Q: A phenylalanine in a loop of the target, a DUF4019 domain-containing protein from Pseudomonadota, lies surrounded by residues of a nanobody binder.

The target is: MYTHLRLIFITLFFLSGCITQADQQQEADKIINDLHQAIQQKQWDAATQLFNPDFFKTEPKKHWQQQFGLLQEKLGEITGFHIASKSKDPRFGGDFYIYIISVRHEHGFSHETVTLFKSLDDKPLAISGYQIKAQRNP

The starting nanobody, numbered sequentially, is: QVQLQESGGGLVQAGGSLRLSCAASGYTSGIRITGWYRQAPGKEREFVAAIIWSGSTNYADSVKGRFTISRDNAKNTVYLQMNSLKPEDTAVYYCAAALDLASEEDYWGQGTQVTVSS

This is the structural model for those sequences.
């Protein structure tokens, strides 16, 4: 009559490991989804709040935002996105989460790379790198 | 290609200060992160500090509060200000950098010796 004790032990050990890894990956995925929702709805303040604030010391928010107007002129409105790859890269005392994304527009595609960084300290996971370019010719 | 050159190492008494410099040349505009590692004799290389291109920093626990990493973009140079130095900080200090590509290639300097005497 010891079956219940075995199930409890197995469940506790199994869940502990998976929950820790899933929370970090789920947080990164949520930030990416929130970023794309904000960009599609042109809610630029909401989009930029997902970034480490220091990002905009070297690329002012106005310049960052203007690139989407240029993309819209070339390719039309954004109609969706597809995560082509994502990776976790533990370097420099922290974790980098790197997303390569195909962005669909009315008249073409753009290529987006988003980098999130989680340091060893208590700083929250935040976007630390961003690039988007029109995909011109095959 | 990126080249990194460390400088500022030397001999200092315990409690003293040094400032290390890491000057970058080549395709420096693509550098996403620059950091410092150190290796003492008979030990594995260990992380010290890093600064990402957006300005966020990260430190090993053993150096927090004593070391400060900073960047001068006009000079393409990253600094490590080392205060309250201890004999345990004696090591070869290496600068490392990574570019904003999917590649995992890191670029490394040749190292600079820091010796802290008691």
């Amino acid at each position: 009559m010891y079956t219940h004790l075995r199930l409890i032990f197995i469940t506790l050990f199994f869940l502990s490991g998976c929950i820790t890894q899933a929370d970090q990956q789920q947080e990164a995925d949520k930030i990416i989804n929130d970023l794309h929702q904000a960009i599609q709805q042109k809610q630029w303040d909401a989009a930029t709040q997902l970034f480490n604030p220091d990002f905009f010391k070297t690329e002012p928010k106005k310049h960052w935002q203007q690139q989407f107007g240029l993309l819209q002129e070339k390719l039309g409105e954004i109609t969706g996105f597809h995560i082509a790859s994502k990776s976790k890269d533990p370097r420099f005392g922290g974790d980098f989460y790197i997303y390569i994304i195909s962005v669909r527009h009315e008249h073409g595609f753009s290529h987006e790379t988003v980098t999130l960084f989680k340091s060893l300290d208590d700083k929250p996971l935040a976007i630390s790198g961003y690039q988007i370019k029109a995909q011109r010719n095959p | 290609q990126v080249q990194l050159q460390e400088s500022g190492g030397g001999l200092v008494q315990a409690g003293g200060s040094l400032r290390l410099s890491c000057a970058a040349s080549g395709y420096t505009s693509g550098i996403r992160i620059t950091g410092w590692y150190r290796q003492a004799p008979g030990k594995e290389r260990e992380f010290v500090a890093a600064i990402i291109w957006s300005g966020s920093t990260n430190y090993a626990d053993s150096v927090k509060g004593r070391f400060t990493i900073s960047r001068d973009n006009a000079k393409n140079t990253v600094y490590l200000q080392m205060n309250s130095l201890k004999p345990e900080d004696t090591a070869v200090y290496y600068c490392a950098a990574a570019l904003d590509l999917a590649s995992e290639e890191d670029y490394w300097g040749q190292g600079t010796q820091v010796t802290v005497s008691s």

What holds that ring?

A: Target F92 meets binder I33, Y37, F47, A50, A96 and A98. All structures and outcomes here are computed, not measured. Each trial is compared with the reference, the best design so far.

Q: The first trial is I33F+I52F+W53F+A98S. Binder I33 touches target F92 and F96, I52 grazes S128, W53 meets F55 and T58, and A98 contacts F92. What happens?

A: Predicted affinity falls, and no reliable pose emerges. Crowding near target F92 is possible, but no mutation can be singled out.

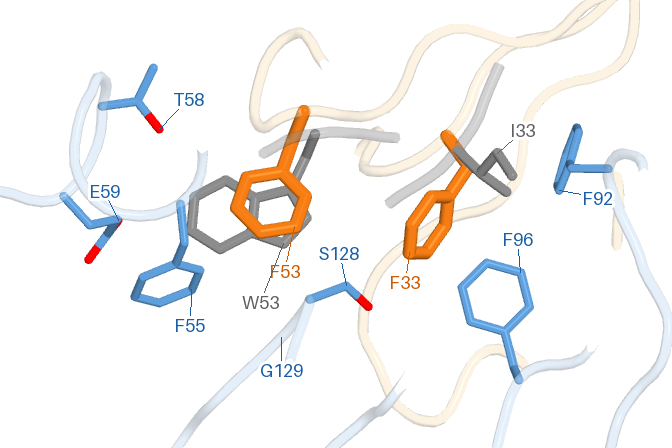
W53F and I33F near target F55, T58, F92 and F96, with old side chains gray, new ones orange and target residues blue. Only one of the repeated predictions is pictured each time, with dashes for its possible hydrogen bonds; the text counts only contacts that most of the models share.

Q: What about S56R+E104R? Binder S56 hydrogen-bonds to target N52, while E104 has no steady partner.

A: Predicted affinity is about unchanged. R56 hydrogen-bonds to target S119 and forms a salt bridge with D121, but also lies against positively charged K123, which may cancel the benefit. Binder R104 only skims target S87, K88 and D89.

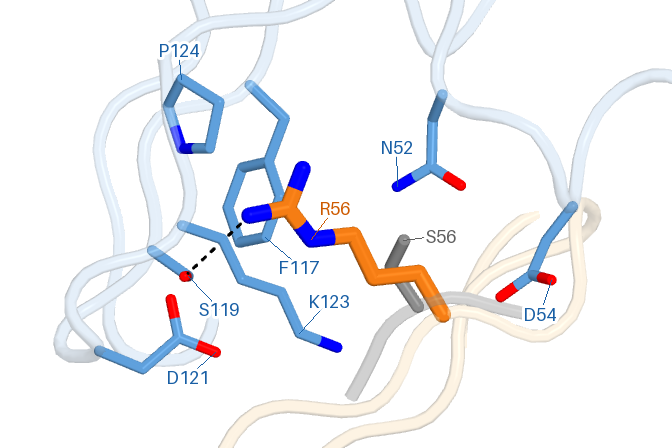
S56R near target N52, S119, D121 and K123.

Q: Next is R32L+G35W, in CDR1. Binder R32 brushes target G129, and G35 brushes F92.

A: The pair is predicted to impair binding severely, leaving the placement uncertain. Tryptophan may not fit where glycine sits beside target F92.

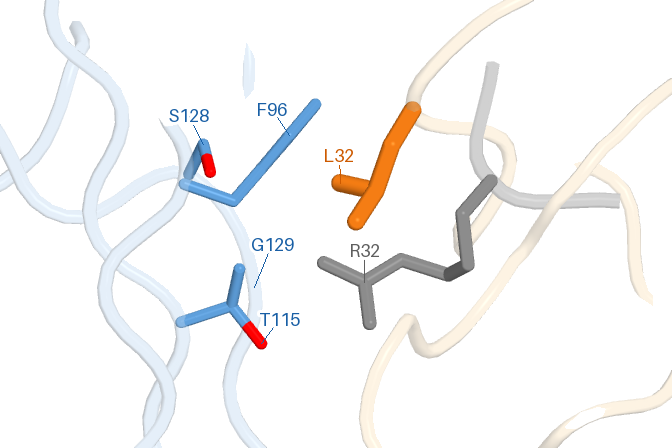
R32L near target F96, T115 and G129.

Q: And T34P+D106E? Binder T34 lightly touches target F92, and D106 forms a salt bridge with R91.

A: Predicted affinity falls sharply, with no trustworthy pose. Glutamate keeps the charge, so the backbone constraint of proline is the likelier culprit, though neither is tested alone.

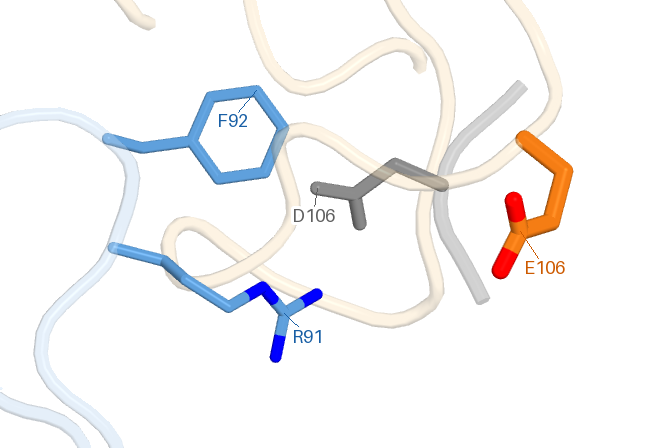
D106E, laid onto the earlier pose, beside target R91 and F92.

Q: How does W53L+S56N+A96F+E104Y fare? Binder W53 rests on target F55 and T58, S56 bonds to N52, A96 touches F92, and E104 is free.

A: It is predicted to impair binding. Without a dependable pose, lost tryptophan surface and crowding of target F92 are only guesses.

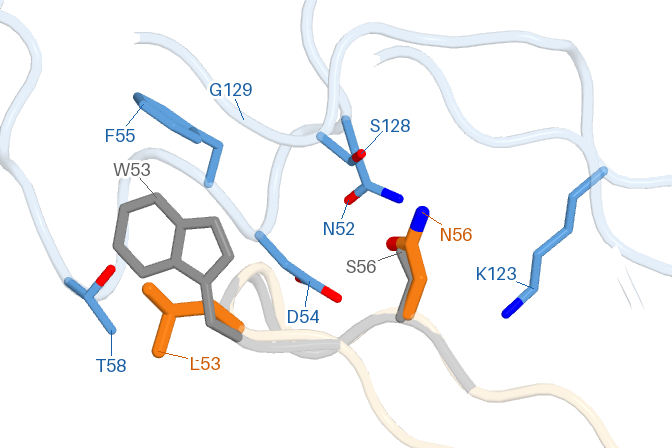
W53L and S56N, laid onto the earlier pose, near target N52, F55 and T58.

Q: Take S54Y+S56N. Binder S54 sits against target D54 and F55, and S56 has its hydrogen bond to N52.

A: Predicted affinity stays roughly level. Y54 lies against target N52 and D54, while N56 merely grazes K123. The hydrogen bond seems dispensable, or the tyrosine compensates.

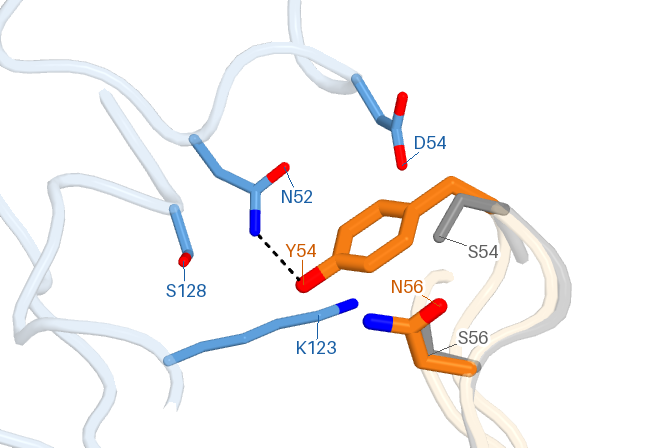
S54Y and S56N near target N52, D54 and K123, with the old binder laid onto the new pose.

Q: S54A+S56I+A102L+S103P changes the same serines, which meet target N52, D54 and F55, plus two CDR3 residues without steady contacts. The result?

A: Predicted affinity rises greatly, and this becomes the reference. Binder A54 touches target F55, and its backbone hydrogen-bonds to T58. I56 spreads across target N52, D54, F55 and S128, L102 reaches I100, and P103 skims S87, D89 and R91. Binder W53 trades target T58 for G129, while N58 loses S119 and L120. Added nonpolar burial probably helps, but the mutations share the credit.

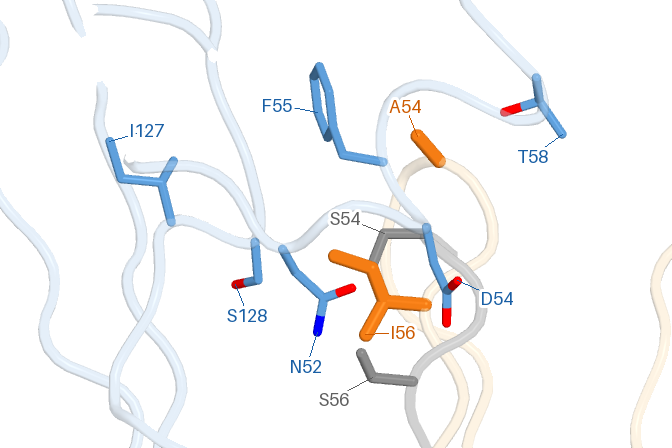
S56I and S54A near target N52, D54, F55, T58 and S128.

Q: From there, what does A54R+N58L do? Binder A54 meets target F55 and T58. N58 touches F117 and hydrogen-bonds to the backbone of F92 and G93.

A: It is predicted to impair binding heavily, and the pose is unresolved. Leucine's side chain cannot make those hydrogen bonds, and arginine may fit poorly against the target helix.

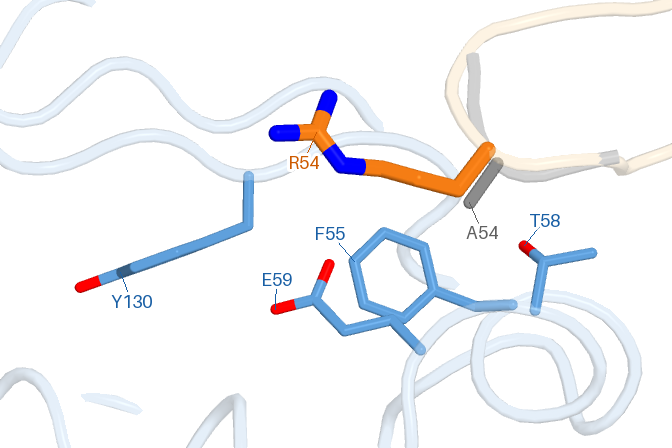
A54R, laid onto the earlier pose, near target F55, T58 and E59.

Q: Consider I52L+D106L. Binder I52 now rests on target F96 and F117, and D106 pairs with R91.

A: Predicted affinity falls. L52 keeps only target F96, and L106 touches R91 and F92 without a salt bridge. Binder W53 also loses target F55 and G129. Either looser aromatic contact or the missing polar partner for R91 could be responsible.

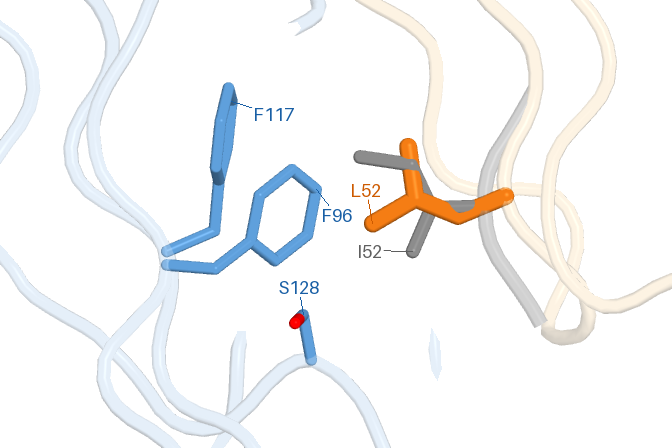
I52L near target F96, F117 and S128.

Q: And I33W+I52V? Binder I33 contacts target F92 and F96, and I52 contacts F96 and F117.

A: A steep fall in predicted affinity follows, with no credible pose. Tryptophan may overfill this aromatic cluster while valine underfills it.

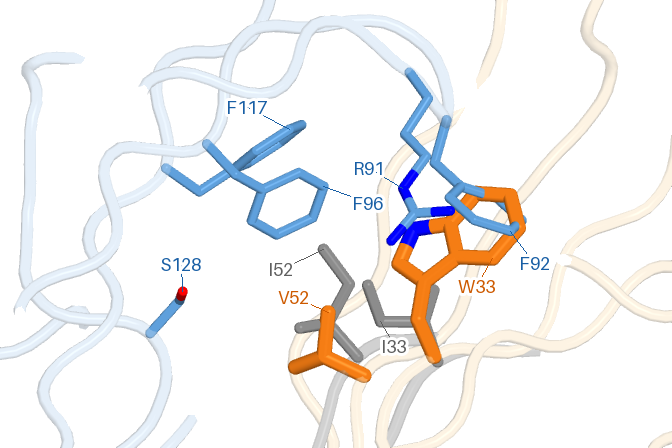
I52V and I33W, laid onto the earlier pose, near target F92, F96 and F117.

Q: What of E104R+D106N? Binder E104 grazes target R91, while D106 holds the salt bridge to it.

A: This is predicted to improve binding and becomes the reference. The backbone of R104 hydrogen-bonds to target R91, and N106 hydrogen-bonds to R91 and touches F92, though binder A98 loses F92. Neutral hydrogen bonding apparently can replace the salt bridge. E104R appeared earlier without a net gain, so context may matter.

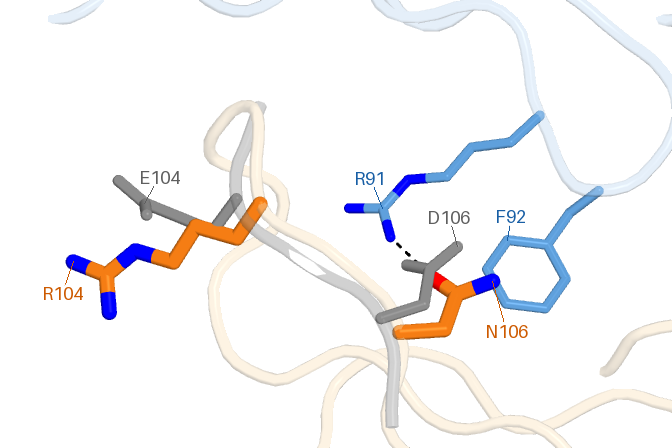
D106N and E104R beside target R91 and F92.

Q: Now I52L+L101I swaps isomers. Binder I52 lies on target F96 and F117, and L101 on I98 and T115.

A: The swap is predicted to impair binding. L52 again misses target F117, I101 finds no steady partner, and binder W53 loses S128 and Y130. Side-chain branching seems to matter even at equal size.

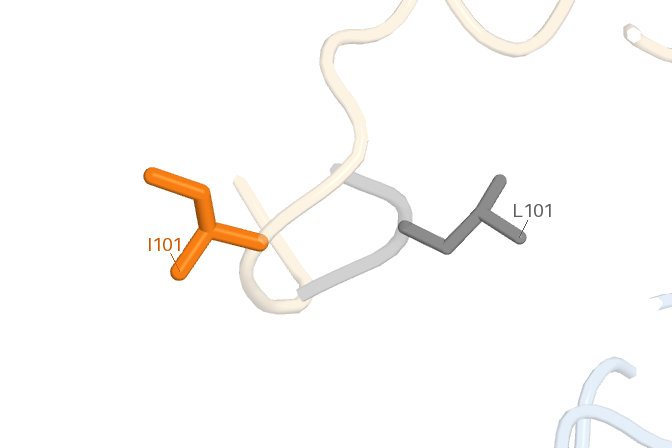
L101I, with the old binder laid onto the new pose and no target residue close enough to draw.

Q: R32E+I52L+W53H+L101I repeats those swaps at the same target contacts. Binder R32 also brushes target Q131, and W53 covers F55, S128, G129 and Y130.

A: Predicted affinity falls. E32 and H53 have no steady contacts, L52 keeps only target F96, and I101 moves to F96 and I98. Histidine may be too small and polar to replace tryptophan, though the repeated swaps could explain the loss themselves.

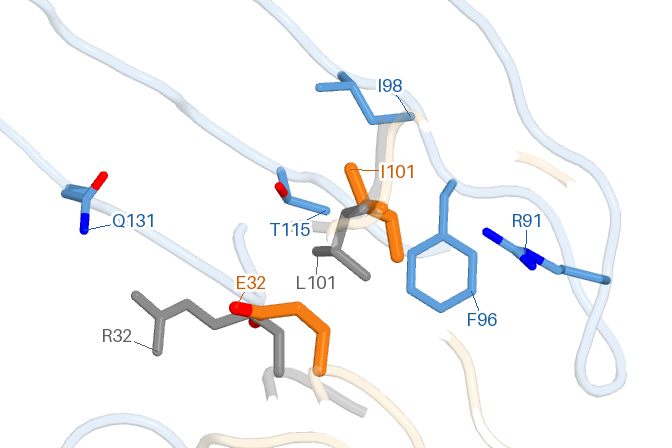
L101I and R32E near target F96, I98, T115 and Q131.

Q: How about I33V+W53L+I56S+R104Q? Binder I33 touches target F92 and F96, W53 spans F55 and S128 through Y130, I56 covers N52, D54, F55 and S128, and R104's backbone bonds to R91.

A: Predicted affinity falls a long way. V33 keeps its partners, but L53 only skims target S128 and G129, S56 just hydrogen-bonds to N52, and Q104 grazes R91. Binder L101 loses target T115 and L102 loses I100. Binder A98 regains target F92 and P103's backbone bonds to R91, but these apparently cannot offset the lost nonpolar contact.

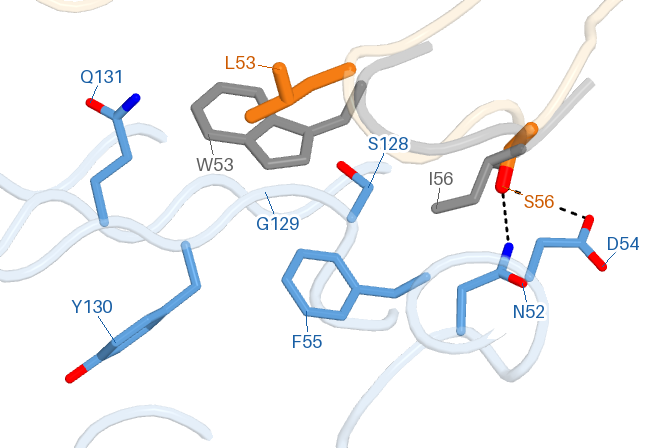
W53L and I56S near target N52, F55, S128 and G129.

Q: And G35M+W53Q+A96F+L101Q? Binder G35 and A96 border target F92, W53 covers F55 and S128 through Y130, and L101 meets I98 and T115.

A: These are predicted to impair binding greatly, with no convincing pose. They add bulk near target F92 and make nonpolar contacts polar, and either could hurt.

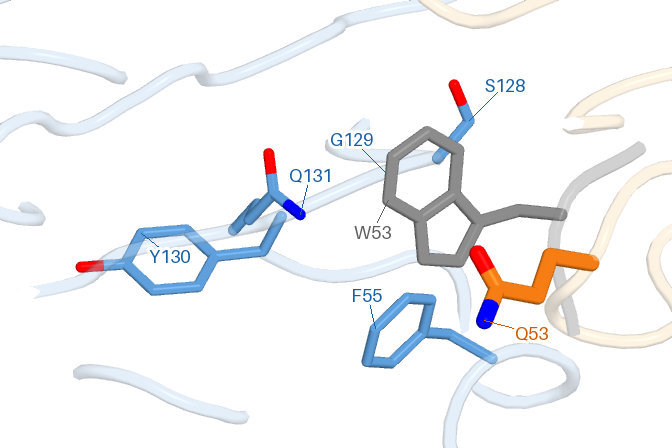
W53Q, laid onto the earlier pose, near target F55, G129 and Y130.

Q: What follows from I52W+W53T+A54F+L101I? Binder I52 touches target F96 and F117, W53 has the same broad patch, A54 meets F55 and T58, and L101 meets I98 and T115.

A: Predicted affinity falls. W52 keeps its partners and adds target S128, but T53 loses steady contact. F54 meets target N52, D54 and F55 without the T58 bond, and I101 shifts to T113, G129 and Q131. Binder I56 trades target F55 and S128 for K123, I33 loses F96, and A98 regains F92. The new rings seem not to replace what W53 provides.

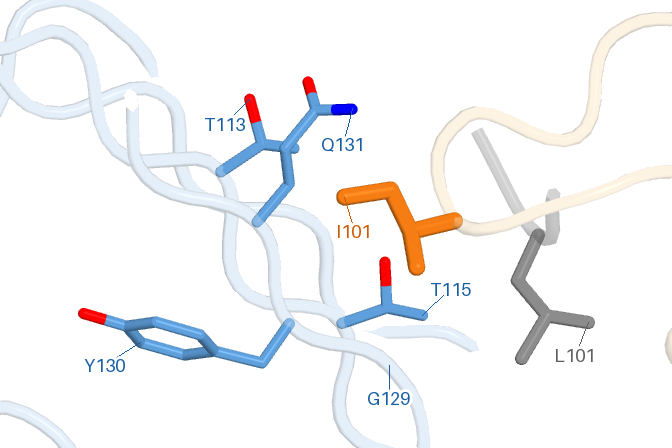
L101I near target T113, G129 and Q131, with the old binder laid onto the new pose.

Q: Which design is best overall?

A: It carries S54A+S56I+A102L+S103P+E104R+D106N. Its predicted affinity is far above the start's, with moderate confidence in the modelled interface.

Its sequence is: QVQLQESGGGLVQAGGSLRLSCAASGYTSGIRITGWYRQAPGKEREFVAAIIWAGITNYADSVKGRFTISRDNAKNTVYLQMNSLKPEDTAVYYCAAALDLLPRENYWGQGTQVTVSS

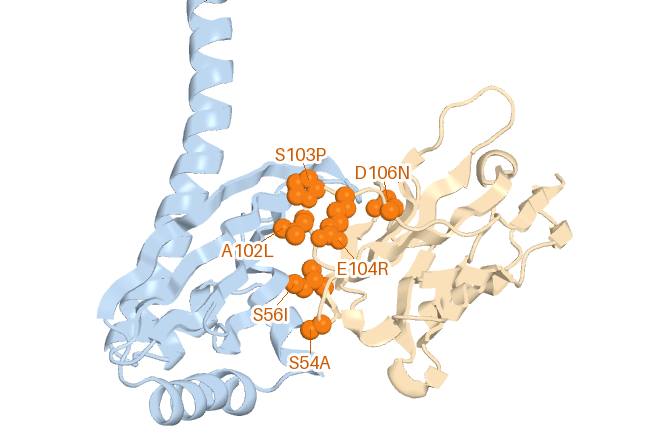
The final complex, with the target pale blue, the binder pale orange and changed side chains as orange spheres.

Q: What does this target want from a binder?

A: The predictions favor enclosing target F92 with binder I33, Y37, F47, A50 and A96, while Y37 and N58 hydrogen-bond to the loop's backbone. They favor isoleucine at binder 52 against target F96 and F117, tryptophan at 53 over F55 and S128 through Y130, and small A54 with nonpolar I56 against the helix. In CDR3, leucines at 101 and 102 suit target I98 and I100, and R104's backbone and N106 supply hydrogen bonds to R91. Binder K64 adds a salt bridge to target D121.

They disfavor extra bulk at binder 33, 35 and 96, smaller residues at 53, and isomer swaps at 52 and 101. All of these come in combination with other mutations, so each individual preference is an inference.